Interviewer: How does a minibinder hold a site where hydrophobic side chains lie among charged ones? The target is an Activator of Hsp90 ATPase homolog 1-like protein from Salinicoccus.

Target sequence: MTERIDEANLMISAPQETLYQAFLKEEAFKSWFTPNDMTSEIESFDPTEGGTFVVNLFYDDEEATGKTAGNTDRFTGTFKVLNPYNRVVFDIDFDTEDEQYKAVMEQEWTLIDQGNETEVNVVCRNVPDGVDQTEHERALILNLYRLADYVGATE

Starting binder: MIRLRVYSIKVEEDENGNYVMLVEMEFNGKDYTVEWELEGDYLSMSVEPEPSLFEDIAYLSKEMLLVRAKRHGLSDLFKRIRKNYEEMLERH

Predicted structure:
Amino acid sequence: MTERIDEANLMISAPQETLYQAFLKEEAFKSWFTPNDMTSEIESFDPTEGGTFVVNLFYDDEEATGKTAGNTDRFTGTFKVLNPYNRVVFDIDFDTEDEQYKAVMEQEWTLIDQGNETEVNVVCRNVPDGVDQTEHERALILNLYRLADYVGATE
Amino acid sequence: MIRLRVYSIKVEEDENGNYVMLVEMEFNGKDYTVEWELEGDYLSMSVEPEPSLFEDIAYLSKEMLLVRAKRHGLSDLFKRIRKNYEEMLERH
Repeated sequence: MTERIDEANLMISAPQETLYQAFLKEEAFKSWFTPNDMTSEIESFDPTEGGTFVVNLFYDDEEATGKTAGNTDRFTGTFKVLNPYNRVVFDIDFDTEDEQYKAVMEQEWTLIDQGNETEVNVVCRNVPDGVDQTEHERALILNLYRLADYVGATE
Repeated sequence: MIRLRVYSIKVEEDENGNYVMLVEMEFNGKDYTVEWELEGDYLSMSVEPEPSLFEDIAYLSKEMLLVRAKRHGLSDLFKRIRKNYEEMLERH
């Protein structure tokens, strides 16, 4: 069976270290990881290998159906790799009994120094069947853009 | 896989609360200039050159403008784009 890969990349005009640190700071992560049409709460955030984080995403549209309950996507992440300053890997586990969202997704973020820019790649593996690949890749590139915006690299 | 580069985003507001916004981007190997206008509640856009994947370019450029509006505290622009996007898309 061929493994599904959902991926995106963006060249960001910022140093590797600056971008890497944005994964490890709760306020930074909240800012760039939250989609435009949602708000978020981070219940916990332990940025160490083996550490976990818990995020609630609330759709602005109260009538929307989230992945976990009501208009909400709740997930627990686990940091697997924190390699300064070039690699961050974490798992995403949605808090749901809905079989279409039960798979534990892996996100691998790599940061490749290109001189005046950093190439940032995200590769997602074991993506739940309920997550549409085209929509997910759109979300991934927008996460990359919000990361760029957060560090001041969008101009 | 989506490949994107953003060359510039410009947002200009006139004294009447109307906006002209310009997104210059590369999408999947081609360069596009996307112009957005918001006059009252009428949202419009045009793309040069004419794209084969119009909806993707519209969606991504719209979302990048929303990121920019939030950063600059332009909550009125943010809300008006979101309110009127689907109607604009349906006219295309």

Designer: It has to cover the greasy patches while finding partners for nearby polar groups. Here, the binder's first strand lies beside a target strand, and its first helix meets a target helix and loop. All structures and binding changes come from a computer model, not from measurement.

Interviewer: What does E63Q do, in the binder's first helix?

Designer: Predicted affinity decreases. Glutamine keeps the hydrogen bonds to the target's N36 and the packing on L142, although binder R82 loses touch with target D37. Glutamate's charge may make it the better partner, but the local contacts don't explain the difference. We keep the starting design.

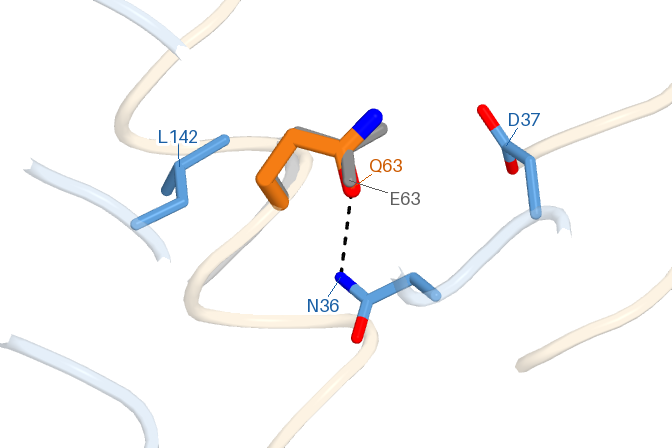
E63Q near target N36, D37 and L142, with the old side chain gray, the new one orange and target residues blue. Dashes in these pictures mark polar contacts in a single prediction; the text follows the consensus of the predictions, so the two can differ.

Interviewer: And M64L, next door?

Designer: Predicted affinity is essentially unchanged. Leucine rests against the target's Y145 as methionine does, while binder Y59 and L60 lose contact with target L142. Either hydrophobic side chain seems acceptable, and methionine stays.

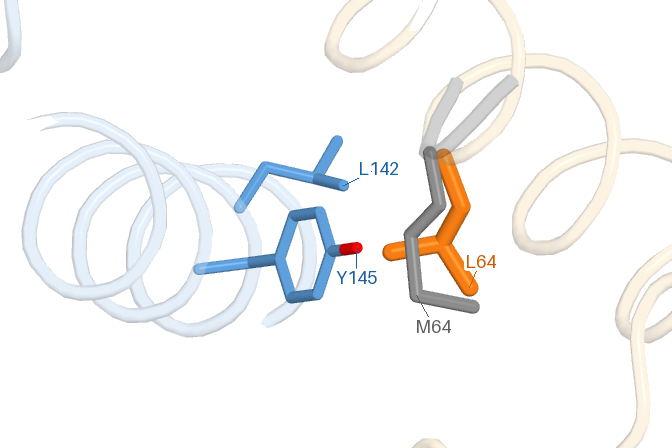
M64L with target L142 and Y145.

Interviewer: What about L4E, in the first strand?

Designer: It is predicted to destabilize the complex. Leucine packs against the target's L10 and I141. Glutamate gives that up, gaining a hydrogen bond to Y145 and a backbone one to M11. Those probably cannot repay the cost of putting a charge in a hydrophobic spot, so leucine remains.

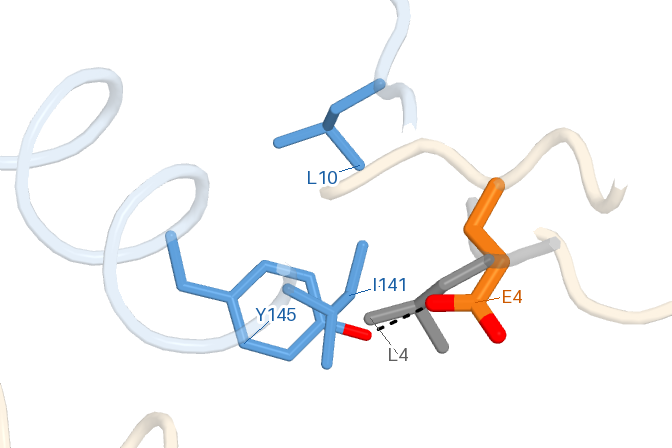
L4E with target L10, I141 and Y145.

Interviewer: How does a candidate with I9V and N84G fare?

Designer: Predicted affinity increases, making this the best design so far. In the first strand, the smaller valine still touches the target's Y145. Position 84, in the second helix, has no lasting target contact before or after. Elsewhere, binder R68 gains a salt bridge to target D149, and binder K70 hydrogen-bonds to the target backbone at N36 and M38. Neither mutation can be credited separately, and both carry forward.

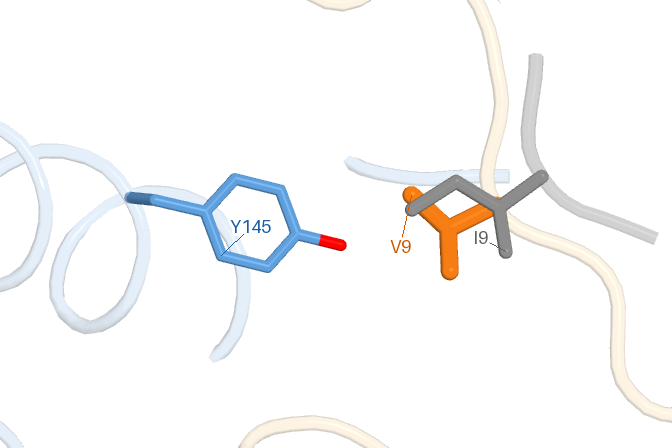
I9V with target Y145.

Interviewer: On that background, what do R5E and F78H do?

Designer: Together they lower predicted affinity. R5, in the first strand, lies on the target's M11 and forms a salt bridge with E117. Glutamate loses both, only grazes L10, and could be repelled by E117. In the second helix, histidine hardly reaches target N36, where phenylalanine packs. Either loss could matter, and neither mutation is kept.

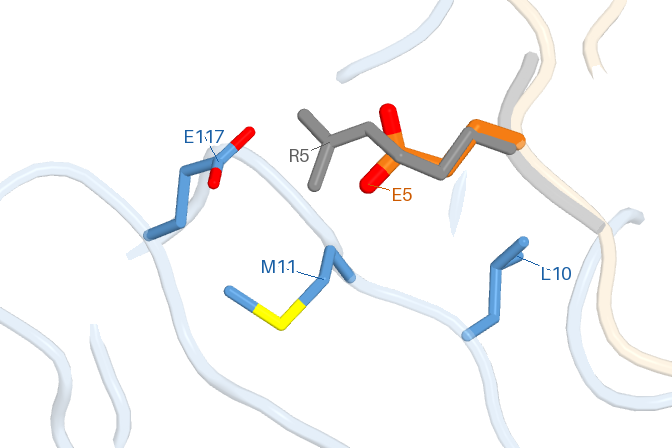
R5E with target L10, M11 and E117.

Interviewer: And D56T, in the first helix?

Designer: This is predicted to stabilize the complex. Aspartate forms a salt bridge with the target's R138, whereas threonine both hydrogen-bonds to it and packs against it. That may suit an arginine, which offers a hydrocarbon stem as well as a charged tip. Binder I2 also gains backbone pairing with target N9, and binder M1 a hydrogen bond to target E137. D56T joins I9V and N84G in the best design so far.

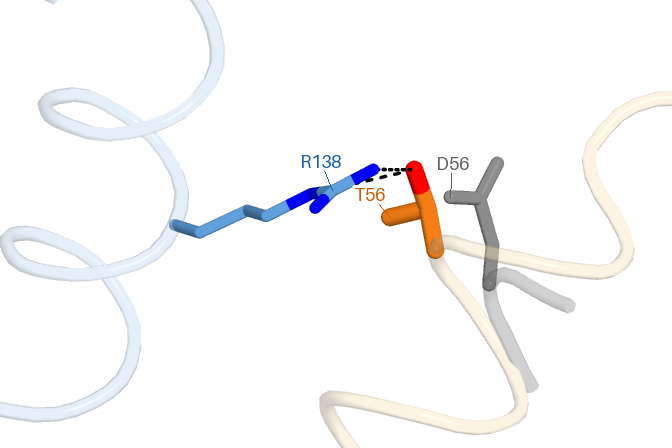
D56T with target R138.

Interviewer: What happens with Y59F and L66E, both in that helix?

Designer: Predicted affinity decreases sharply. Phenylalanine preserves tyrosine's packing on the target's R138 and L142, but glutamate scarcely meets N36, which leucine rests against. Binder T56 and L60 also stop packing on R138. The contacts cast suspicion on L66E, though the missing tyrosine hydroxyl could contribute. Both are dropped.

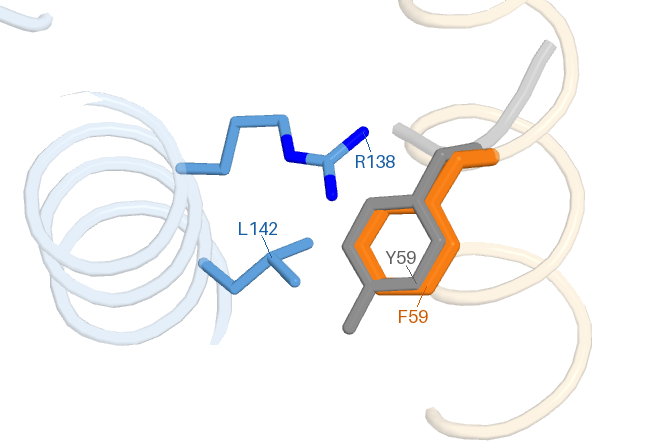
Y59F with target R138 and L142.

Interviewer: What about V67T, a turn of the helix beyond M64?

Designer: It is predicted to destabilize the complex. Threonine keeps valine's contacts with the target's Y145, R146 and D149 and adds a hydrogen bond to N36. The shapes are similar, so the cost may come from burying a hydroxyl in place of a methyl group. Valine stays.

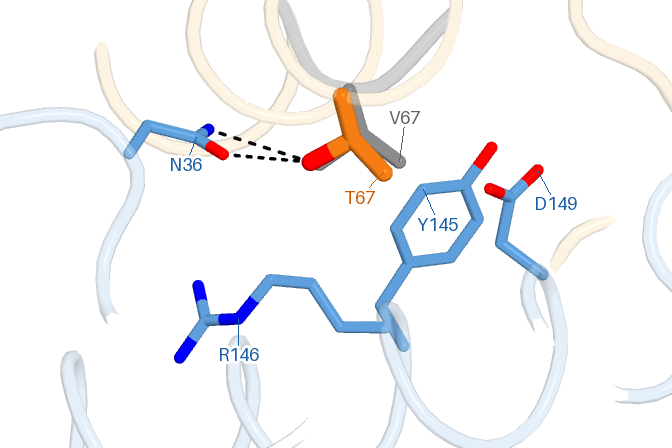
V67T with target N36, Y145, R146 and D149.

Interviewer: Back on the strand, what does R5Y do?

Designer: Predicted affinity decreases. Tyrosine still covers the target's M11, but packing and a hydrogen bond replace the salt bridge to E117. Binder L4 also loses its backbone pairing with target N9 and M11. Arginine is retained, and its charge and reach may help hold the two strands together.

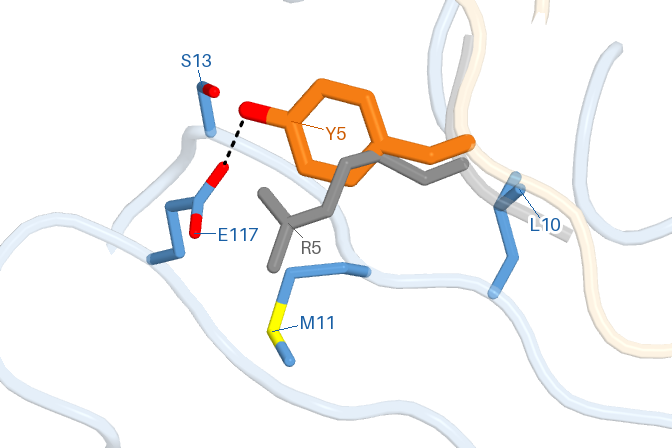
R5Y with target L10, M11, S13 and E117.

Interviewer: And R5L combined with M64L?

Designer: The pair is predicted to destabilize the complex greatly. Leucine at 5 makes no lasting target contact, and the same backbone pairing disappears. Leucine at 64 still meets the target's Y145. Since M64L alone is about neutral in the starting design, R5L is the likelier cause. Neither carries forward.

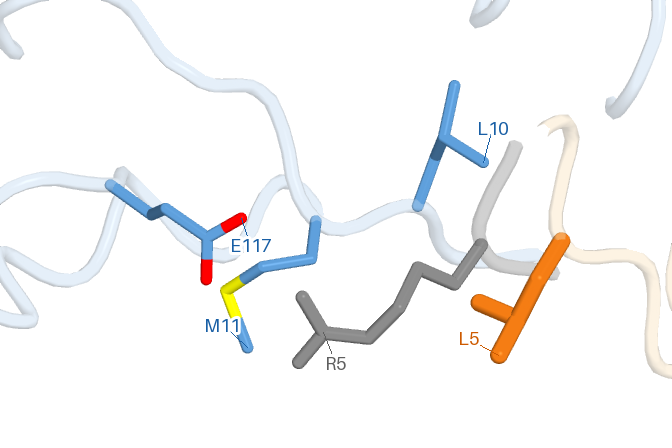
R5L with target L10, M11 and E117.

Interviewer: How about V6I in the strand, with E63L in the helix?

Designer: Predicted affinity falls steeply, and the model cannot place this candidate on the target with confidence. In the best design so far, V6 touches the target's Y145 and E63 hydrogen-bonds to N36. A leucine side chain cannot make such bonds, and isoleucine adds bulk, but without a reliable structure these are only possible explanations. Both are discarded.

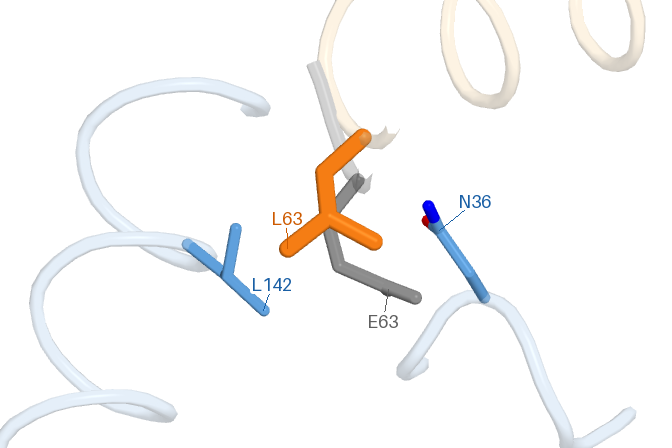
E63L with target N36 and L142.

Interviewer: What do T56R and M64T do together?

Designer: They bring a large decrease in predicted affinity, again with no trustworthy placement. Arginine would put a positive charge where threonine engages the target's R138, and threonine at 64 would offer Y145 less hydrophobic surface than methionine does. Their effects can't be separated, and the best design so far stands.

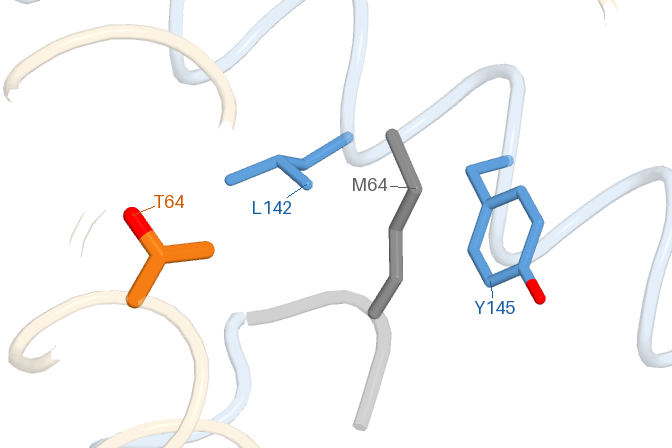
M64T, laid onto the earlier design's pose, with target L142 and Y145.

Interviewer: And V6M with R82I?

Designer: Predicted affinity decreases. Methionine keeps valine's contact with the target's Y145. In the second helix, R82 lies against target D37 and D60 and forms a salt bridge with D60, whereas isoleucine makes no sustained contact. Losing that charge pair is a plausible cause, although V6M may share the cost. Neither is adopted.

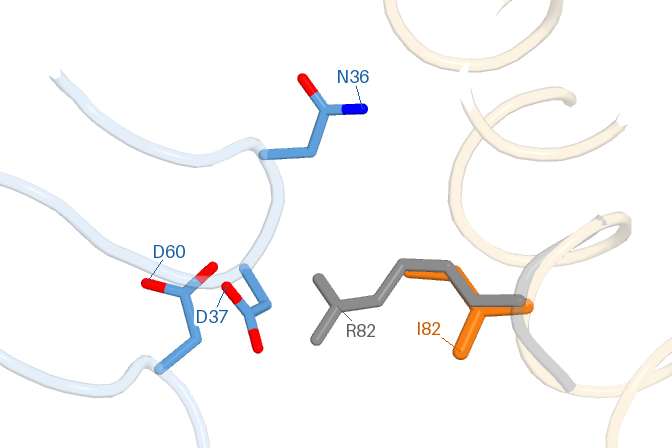
R82I with target N36, D37 and D60.

Interviewer: What does E63A do alone?

Designer: It is predicted to destabilize the complex severely. Alanine still touches the target's L142, but the hydrogen bonds to N36 vanish. Glutamine keeps those bonds and carries a smaller predicted penalty in the starting design, which suggests that they matter and that glutamate supplies something more. E63 stays.

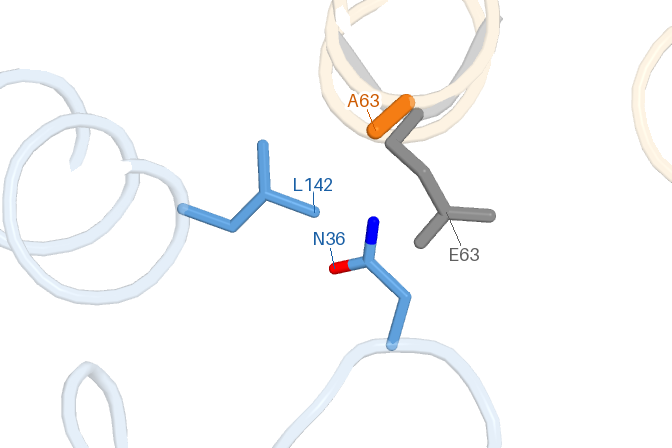
E63A with target N36 and L142.

Interviewer: What about V6A in the strand and L60M in the helix?

Designer: Predicted affinity drops a long way. Alanine no longer reaches the target's Y145. Methionine keeps leucine's contacts with I141 and L142 but misses R138, and the binder's first residues lose their hold on target N9 and E137. Looser packing at either position could be responsible, so both mutations are left behind.

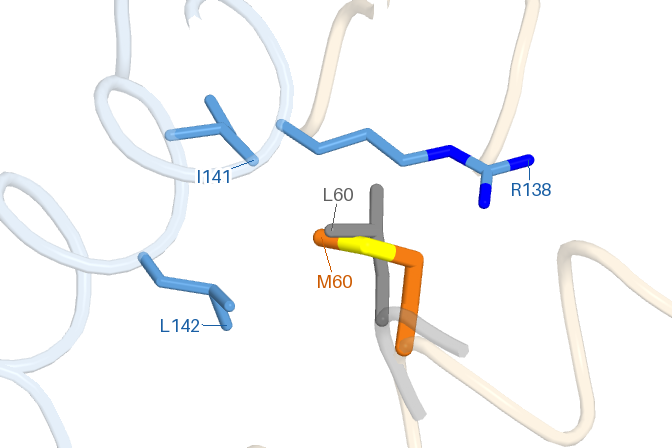
L60M with target R138, I141 and L142.

Interviewer: And L66M?

Designer: The predicted stability of the complex is about the same. Methionine packs against the target's N36 as leucine does, though binder R82 loses its packing on target D37 and D60. The position seems to tolerate another hydrophobic side chain of similar size, but leucine is kept.

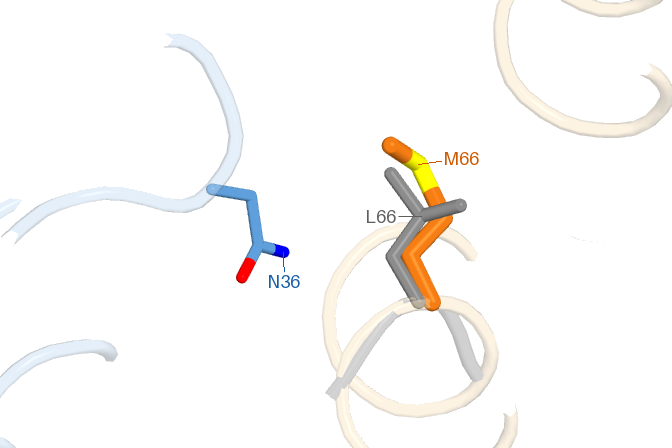
L66M with target N36.

Interviewer: How does Y59N fare?

Designer: Predicted affinity decreases. Tyrosine's ring lies across the target's R138 and L142, while asparagine only brushes them. It is probably too short and polar to cover that surface, so tyrosine remains.

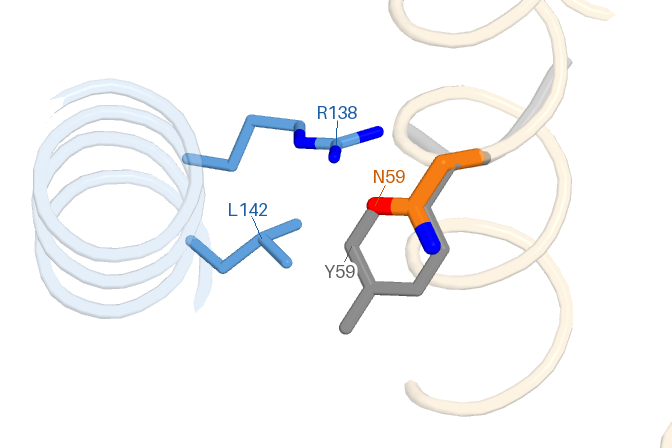
Y59N with target R138 and L142.

Interviewer: And Y59R?

Designer: It is predicted to destabilize the complex strongly. Arginine still packs on the target's R138, but brings a like charge close to it and loses L142. Repulsion on top of lost packing could explain why it fares worse than asparagine. It isn't kept.

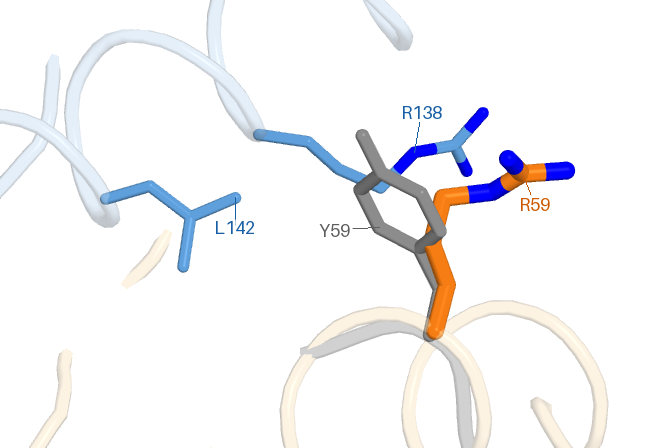
Y59R with target R138 and L142.

Interviewer: So which design is best overall?

Designer: The one carrying I9V, D56T and N84G. Its predicted affinity is higher than the starting design's, and its interface is modelled with confidence.

Final binder: MIRLRVYSVKVEEDENGNYVMLVEMEFNGKDYTVEWELEGDYLSMSVEPEPSLFETIAYLSKEMLLVRAKRHGLSDLFKRIRKGYEEMLERH

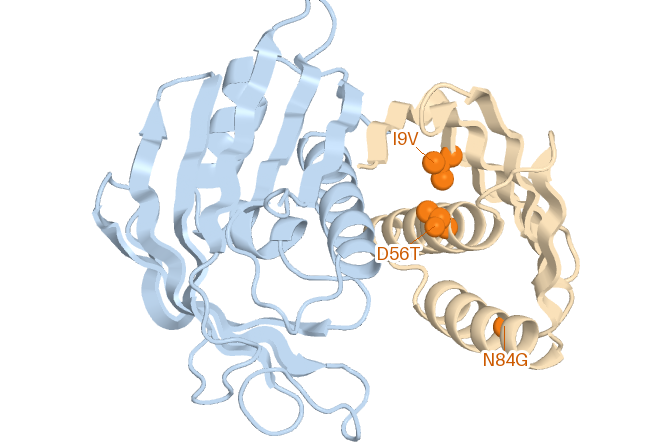
The final complex, with the target pale blue, the binder pale orange and the side chains that differ from the start as orange spheres.

Interviewer: What does this target want from a binder?

Designer: The predictions favor a strand that pairs with the target's backbone at E7, N9 and M11, with hydrophobic L4 against target L10 and I141 and positive R5 reaching target E117. Along the target helix, they favor threonine over aspartate at binder position 56 and a ring at 59, both against target R138. Binder V6, L60, M64 and V67 supply hydrophobic cover across target I141, L142 and Y145. At target N36, the preference is for glutamate at binder position 63, with leucine or methionine at 66. Binder R82 opposite target D60 looks useful too, though that evidence comes from a double mutation.

The predictions argue against polar replacements at binder positions 4 and 67, removing the charge at 5 or 63, and placing a positive charge beside target R138. Here, an extra hydrogen bond does not appear to make up for lost hydrophobic character.